# Design review: a minibinder for a Deinococcus carboxypeptidase regulatory-like domain-containing protein

The surface under review consists of a group of β-strands, their adjoining loops and a leucine-rich helix near the N-terminus, and it mixes hydrophobic side chains with polar and charged ones. It belongs to a carboxypeptidase regulatory-like domain-containing protein from Deinococcus.

Target sequence: MHKRTQALLLTLSLVTLSACGGAVPAADPGTGSGTGGGTEGKPGKPTPNTVSGRVLDVRGDPVPGVKLIIEPAMFRGTVFTSTGTDGKYQSIELNPATNPYYVSAYKEVNYHDRQYCLRMAGDPEPYKDAFNASAGVIRNFRWKISGPSDQTNDNIGSGFWGGSLALLNTFTDPDEAVDRSAQVEVTLVPDGPLIDGSTGTTIKRVTSVDKALQDIPVGYYTLTAALVNADGSQTPLSVSRTNTEESLRPSAKVLFNGYDSCGHSGTLVKTYFWIARP

Starting minibinder, 94 residues: MRFYRYDDPETGISYYVGTDGEDYLAIAYRKNPDSGEPSLLVEFDELDEEVEEILEELERISKSEFLEFVGENYDLLEMLPDEEARRFLLSLMA

In silico complex, binder last:
Amino acid sequence: MHKRTQALLLTLSLVTLSACGGAVPAADPGTGSGTGGGTEGKPGKPTPNTVSGRVLDVRGDPVPGVKLIIEPAMFRGTVFTSTGTDGKYQSIELNPATNPYYVSAYKEVNYHDRQYCLRMAGDPEPYKDAFNASAGVIRNFRWKISGPSDQTNDNIGSGFWGGSLALLNTFTDPDEAVDRSAQVEVTLVPDGPLIDGSTGTTIKRVTSVDKALQDIPVGYYTLTAALVNADGSQTPLSVSRTNTEESLRPSAKVLFNGYDSCGHSGTLVKTYFWIARP
Amino acid sequence: MRFYRYDDPETGISYYVGTDGEDYLAIAYRKNPDSGEPSLLVEFDELDEEVEEILEELERISKSEFLEFVGENYDLLEMLPDEEARRFLLSLMA
Repeated sequence: MHKRTQALLLTLSLVTLSACGGAVPAADPGTGSGTGGGTEGKPGKPTPNTVSGRVLDVRGDPVPGVKLIIEPAMFRGTVFTSTGTDGKYQSIELNPATNPYYVSAYKEVNYHDRQYCLRMAGDPEPYKDAFNASAGVIRNFRWKISGPSDQTNDNIGSGFWGGSLALLNTFTDPDEAVDRSAQVEVTLVPDGPLIDGSTGTTIKRVTSVDKALQDIPVGYYTLTAALVNADGSQTPLSVSRTNTEESLRPSAKVLFNGYDSCGHSGTLVKTYFWIARP
Repeated sequence: MRFYRYDDPETGISYYVGTDGEDYLAIAYRKNPDSGEPSLLVEFDELDEEVEEILEELERISKSEFLEFVGENYDLLEMLPDEEARRFLLSLMA
């Protein structure tokens, strides 16, 4: 689809003509250049021809430094802004002739020496539909690190805000392989704060080889795994982040796979660990 | 390459434009008055007679002045989803 992008310079043309001679009329509803842009002293009230809002984490605290990408659905033109220390944002005046718009929000995070660009959830979800900004629109976001996502075209994610992991046999040696039907208890102990600074709890889940654990609150964990025997006893397994026997240890650190560039539509991607019997 | 700037005192919006004579990229810029955070609008299209007439009324600026502005806002501009516009911006910076 060919998008039209001349709305910005058409607005500038109206200003230029005013500078050449004569009173500038109040902006027409279609230009968005009037004095109604930006409302001083009235935060949270929508300003015509803008999108504004706030980004909070799950504790209700403001999230600064969130990058907003605002695009017309049928026209070229990208609008950027970011949240301040109070978690609030407001776009530059949007052209009403190029409605409707989409908005998305991302936070760049360095966590345990890994760079992430994390997508923020719509609050409420979903925010996938385009909106008309003429009267002013409020679009809020939430930094979620767990829970179901309403993102349905996630070819590379789990459908959850939390992390996903699975266990694989290290190699084909039948003496060390875990039977694919066997039950494996995975224990995840938080190693410091979760990615949003919150306190995590120890997670215990039962799974099997190559069956993912879903929706683990995004954090840094110490992983252990144990085979659950028929008599109820447990046999500790060796674990590794890499598929080599020499790297097997009684435990491993978990840092989930994810995006390091912004603009994606997905959630975190599955992270694998390799296991072996003693 | 030609570069232009216009500051609108009534709106507080600054406009920066770069062109190679065939296409143009225009950036409208304003700080949010409450938070101080930048807000940008990026437009990319073919340079036609209407746009050329508008540019004739704008202040011509140096490449280095345009690049200083882009550099101050590059953390946002590098996220530009329009790949053709992003390639053009990079070509203006070369």

All structures and binding effects described here are computed predictions, and none is an experimental measurement. Each round makes one swap in the baseline, meaning the best design so far.

## Round 1: V42->A

The swap trims V42, in the binder's fourth strand, to a methyl side chain. The starting design has no reliable placement on the target, so the valine has no assignable partners. The predicted effect of V42->A is to weaken binding.

The variant is not reliably placed either. Alanine suits β-strands less well than valine, which may contribute, but no contacts explain the result. V42 stays.

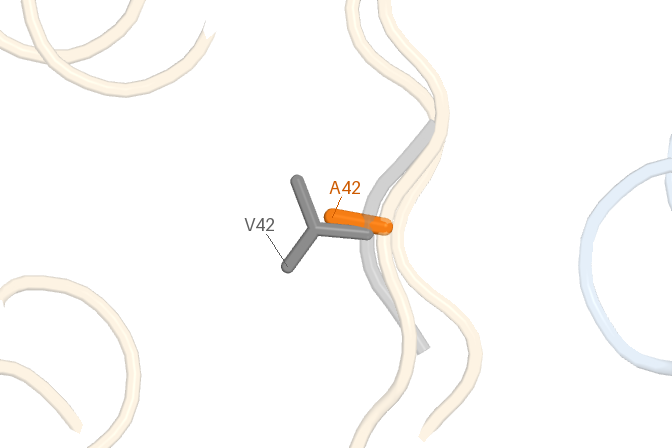
V42->A, with the old binder laid onto the new pose, the old side chain gray and the new one orange; target residues, otherwise blue, are too distant to be drawn. Throughout, dashed lines are the polar contacts of just the one model drawn; the text counts only contacts that most of the models share.

## Round 2: N32->D

N32, in the binder's third strand, exchanges its neutral amide for a carboxylate of similar size. Its contacts in the starting design are undefined. Given N32->D, the binder is predicted to bind the target worse.

Placement remains uncertain, so the loss cannot be traced to any encounter between the new charge and the target. The swap is dropped.

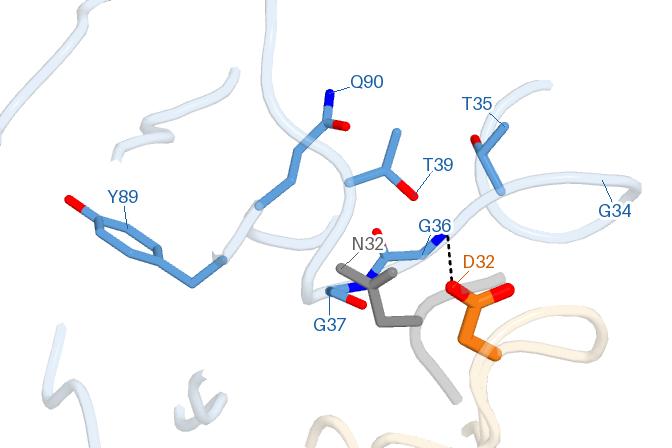
N32->D, shown with target residues including G34, T35, T39, Y89 and Q90.

## Round 3: S39->L

Leucine replaces the small, polar S39 in the binder's fourth strand, another residue without settled partners. If S39->L is made, the binder is expected to bind less well.

The added hydrophobic bulk produces no dependable binding mode, and the cause stays open. The starting design remains the baseline.

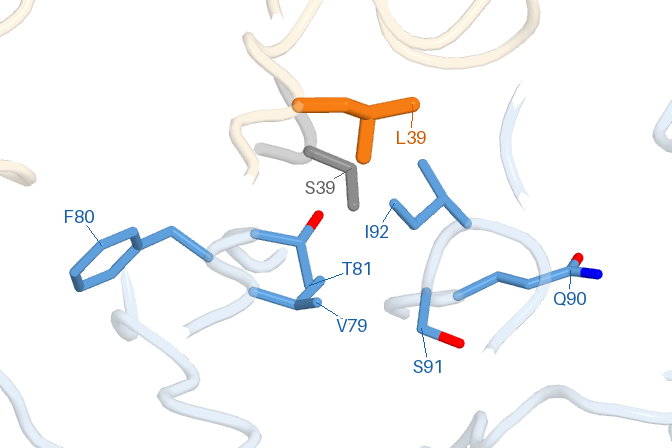
S39->L, shown with target V79, F80, T81, Q90, S91 and I92.

## Round 4: R30->K

R30, in the binder's third strand, has no assignable contacts. Lysine keeps its positive charge but replaces the broad guanidinium group with a compact amine. When R30->K is applied, predicted binding goes up.

The binder now takes a defined position, with K30 resting against target I92. Since the charge is unchanged, shape is the likelier reason: lysine's slim hydrocarbon stem may fit beside the isoleucine more easily without arginine's large head. K30 is carried forward.

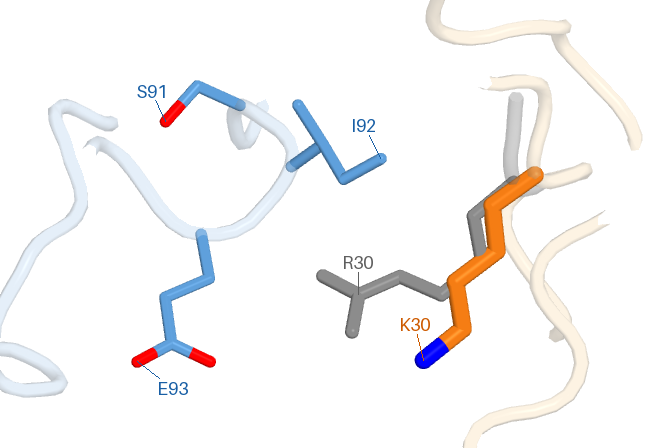
R30->K, shown with target S91, I92 and E93.

## Round 5: I13->V

I13, in the binder's second strand, also touches target I92. Valine is one carbon smaller and still β-branched. In the model, I13->V leaves binding about as it is.

V13 still reaches I92, which probably explains the tolerance. Elsewhere, binder Y15 gains contact with target L8 and L12, and binder Y24 with target L9, while the backbone of binder F44 loses a hydrogen bond to target T5. With no clear net gain, the baseline keeps I13.

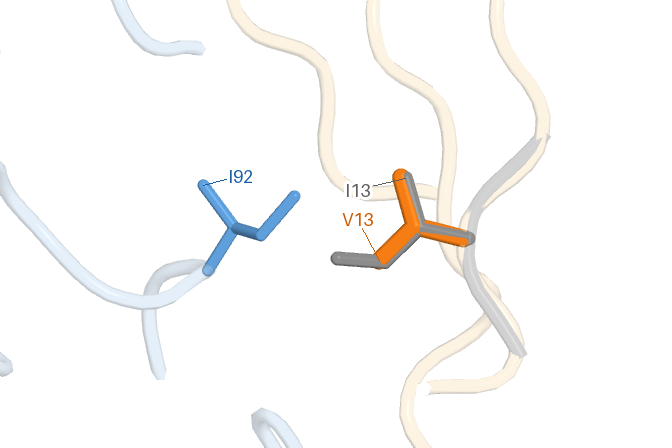
I13->V beside target I92, with the old binder laid onto the new pose.

## Round 6: E37->A

E37, in the binder's fourth strand, hydrogen-bonds to target S82 and lies against T83 and G84. With E37->A, the binder is expected to hold the target more weakly.

The variant loses its defined position. Alanine has neither glutamate's reach nor its hydrogen-bond acceptors, so this polar contact plausibly helps to locate the strand. E37 is retained.

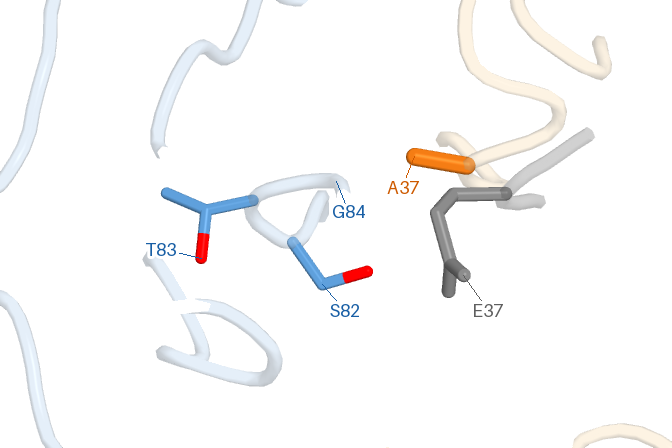
E37->A, shown with target S82, T83 and G84.

## Round 7: S39->R

In the current baseline, binder S39 hydrogen-bonds to target T81 and sits against target I92. The swap installs a long, positively charged side chain. If S39->R is made, the binder is predicted to bind far worse.

No reliable arrangement of the complex remains. The serine appears to occupy a tight space, where arginine would crowd its neighbours and fail to reproduce the short hydroxyl contact. The swap is discarded.

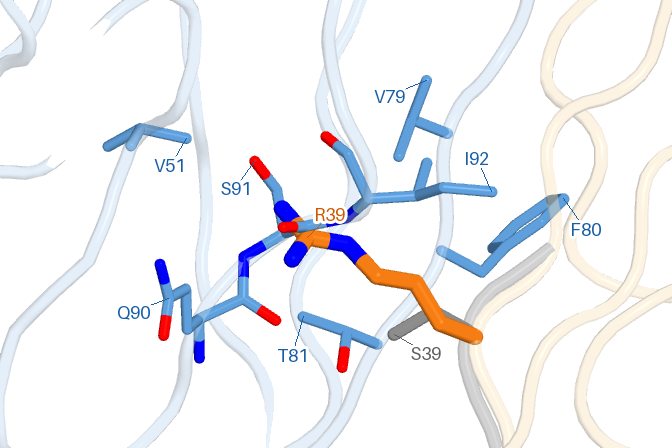
S39->R, with the variant laid onto the earlier design's pose near target residues including F80, T81, S91 and I92.

## Round 8: V42->Y

Binder V42 now pairs backbone to backbone with target T78 and presses against target F80. Tyrosine puts a large aromatic ring at this position. With V42->Y applied, computed binding falls sharply.

The binder can no longer be placed with confidence. Tyrosine can form the same backbone hydrogen bonds as valine, so the likely problem is its bulk, which may hold the two strands apart. The baseline is unchanged.

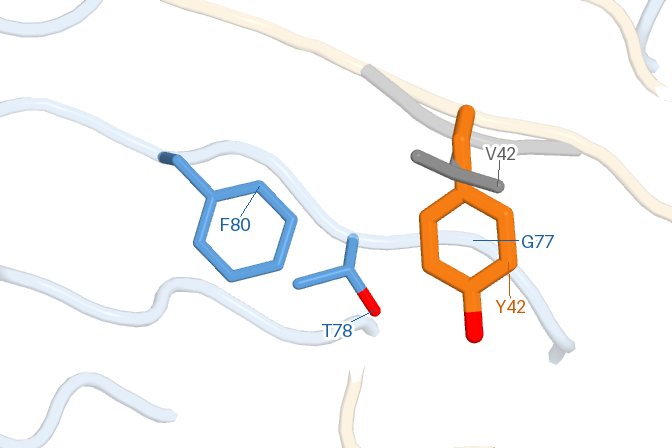
V42->Y, shown with target G77, T78 and F80.

## Round 9: V42->P

Proline replaces the same valine, with its backbone bond to target T78 and its contact with F80. What V42->P does to predicted binding is weaken it greatly.

Again the complex has no settled geometry. Proline lacks a backbone NH and fits poorly into regular strands, so it probably disrupts the pairing. Together with the alanine and tyrosine results, this suggests a need for a medium-sized residue that favors strands. V42 stays.

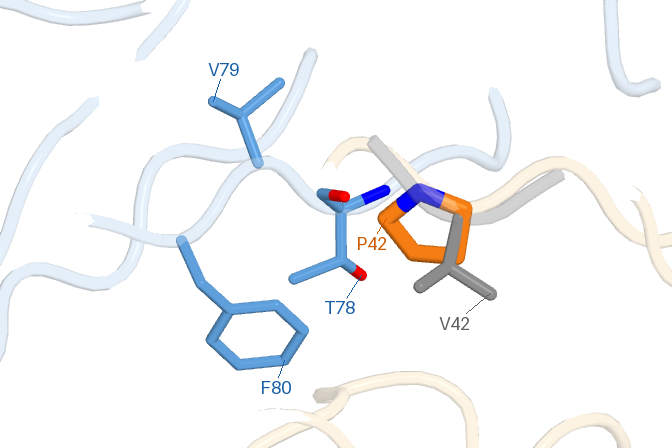
V42->P, with the variant laid onto the earlier design's pose beside target T78, V79 and F80.

## Round 10: S39->L

This swap returns on a baseline containing K30, where the serine contacts target T81 and I92. Given S39->L, the binder is predicted to bind worse.

Its placement becomes uncertain. Leucine might seem a natural partner for I92, but it adds volume and removes the hydroxyl. Both leucine rounds and the arginine round fit a site that prefers a small hydrogen-bonding residue, though they do not separate size from polarity. S39 is kept.

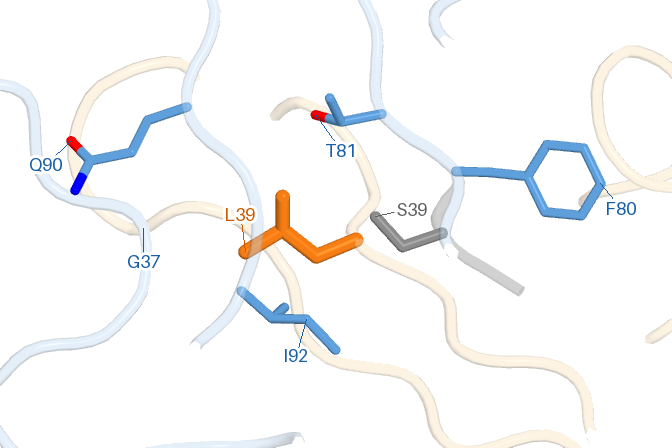
S39->L, shown with target G37, F80, T81, Q90 and I92.

## Round 11: L76->Y

L76, in the binder's second helix, leans on target K67 and F80. Tyrosine offers a longer, aromatic side chain tipped with a hydroxyl. If L76->Y is made, the binder is expected to bind far better.

Y76 keeps both partners, extends to target T81 and S82, and hydrogen-bonds to S82. It seems to suit this mixed patch, with a ring for the phenylalanine and the lysine stem and a polar tip for the serine.

Other contacts rearrange: binder M79 trades target F80 for Y106, binder I13 leaves target I92, and binder P81 leaves target T78. Y76 joins K30 in the baseline.

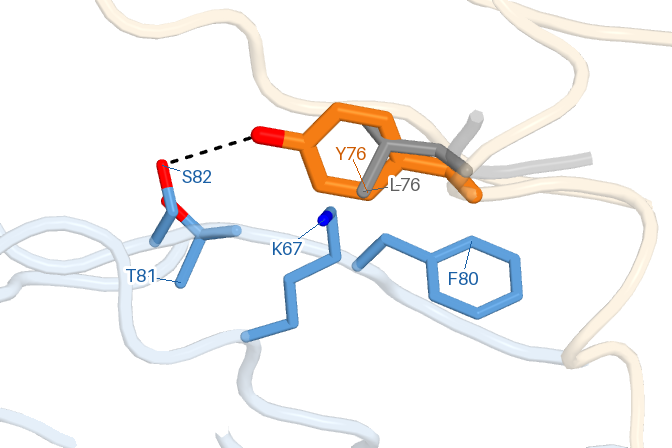
L76->Y, shown with target K67, F80, T81 and S82.

## Round 12: I54->S

I54, in the binder's first helix, touches S13 in the target's leucine-rich helix. Serine makes the position small and polar. When I54->S is applied, modelled binding stays roughly flat.

S54 meets target L9 instead, and binder E43 loses a hydrogen bond to the L9 backbone. Tolerance of such a different side chain suggests that the isoleucine contributes little. The swap is not adopted.

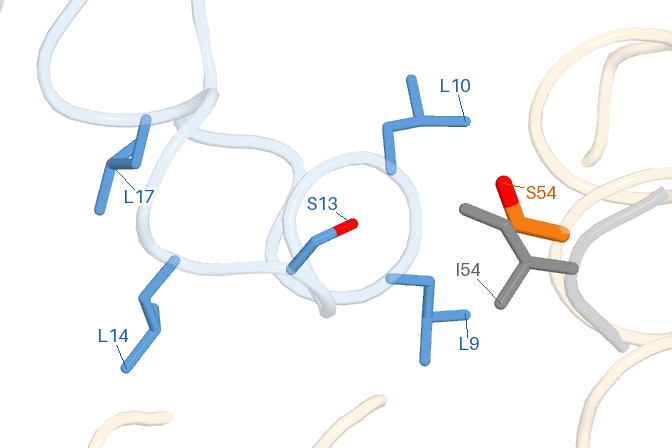
I54->S, shown with target L9, L10, S13, L14 and L17.

## Round 13: Y6->T

Y6, in the binder's first strand, lies against target T16. Threonine removes the ring but remains well suited to a strand. The predicted effect of Y6->T is to leave binding much the same.

T6 contacts target L12, so one modest contact with the helix apparently stands in for another. The baseline keeps Y6.

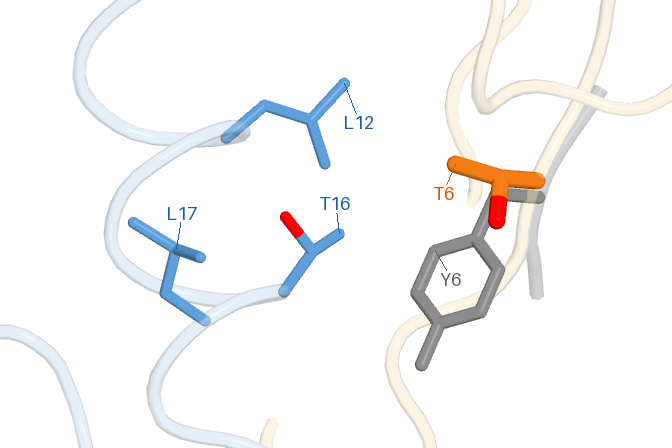
Y6->T, shown with target L12, T16 and L17.

## Round 14: N32->I

Binder N32 makes no persistent contact with the target. Isoleucine puts a hydrophobic, β-branched side chain at this third-strand position. Given N32->I, the binder is expected to bind the target far better.

I32 settles against target Q90, and the binder shifts. Binder I13 regains target I92, and binder E37 gains packing against target S82. Binder S39 gives up its hydrogen bond to target T81 and gains one to the F80 backbone, while binder E43 loses touch with target T5.

Isoleucine may both cover the glutamine's methylene groups and steady its own strand. Aspartate, tried earlier on a different baseline, is poorly suited to either role. Because the whole binder moves, the gain cannot be assigned to the Q90 contact alone. I32 is carried forward.

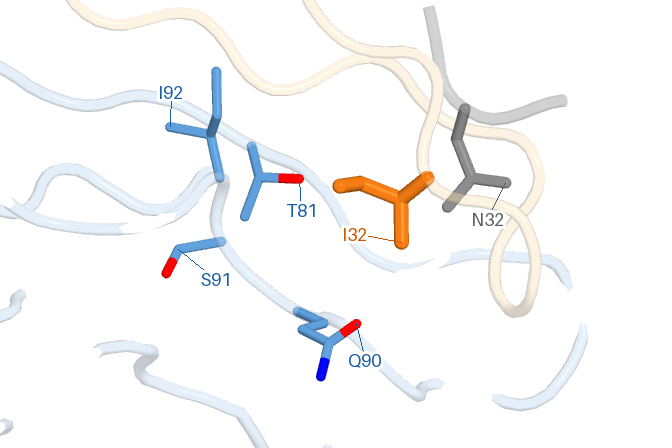
N32->I, shown with target T81, Q90, S91 and I92.

## Round 15: E50->I

E50, in the binder's first helix, also lacks a steady partner on the target. The swap replaces its negative charge with a hydrocarbon. If E50->I is made, the binder is predicted to bind about equally well.

I50 finds no lasting contact either, and binder E37 loses its packing against target S82. Added hydrophobicity presumably brings little when it has nothing to cover. E50 stays.

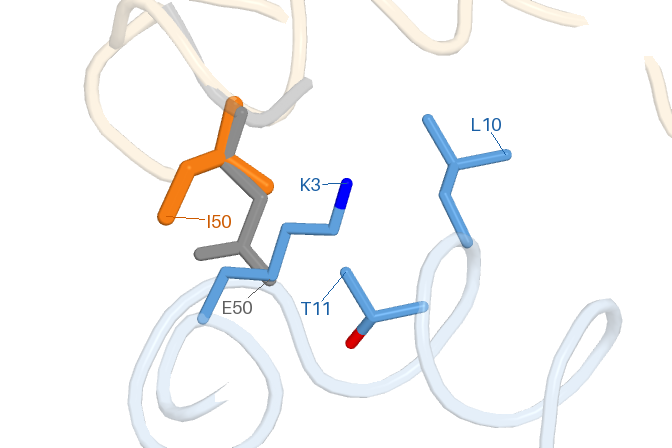
E50->I, shown with target K3, L10 and T11.

## The design with R30->K, N32->I and L76->Y

The best design overall carries these three swaps. It is predicted to bind far better than the start, and its interface is modelled with confidence.

Final sequence: MRFYRYDDPETGISYYVGTDGEDYLAIAYKKIPDSGEPSLLVEFDELDEEVEEILEELERISKSEFLEFVGENYDYLEMLPDEEARRFLLSLMA

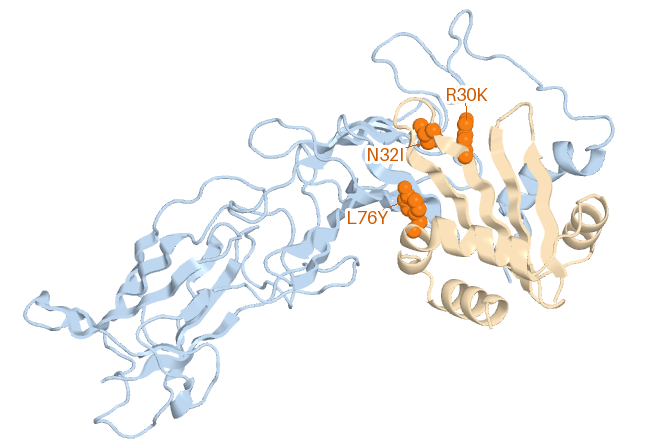
The whole final complex, with the target pale blue, the binder pale orange and the changed side chains K30, I32 and Y76 as orange spheres.

## What this target wants from a binder

The predictions favor a binder strand paired with the target's, with backbone hydrogen bonds from binder L40 to target F80 and from binder V42 to target T78. Along that strand they prefer a compact, β-branched residue at 42, a small hydroxyl side chain at 39 and an acceptor at 37 long enough to reach target S82.

Around this core, they favor lysine at binder position 30 against target I92, a branched hydrophobic residue at 32 against target Q90, and tyrosine at 76 spanning target K67, F80 and S82. The final model also has salt bridges from binder D75 to target K67 and from binder D82 and E84 to target R76, although no swap tests them.

The swaps at binder positions 6, 13, 50 and 54 make little predicted difference. The changes to avoid lie mainly on the pairing strand: bulky residues at 39, alanine, tyrosine or proline at 42, and truncation of E37. On the neighbouring strand, aspartate at 32 is also disfavored, at least in the starting design.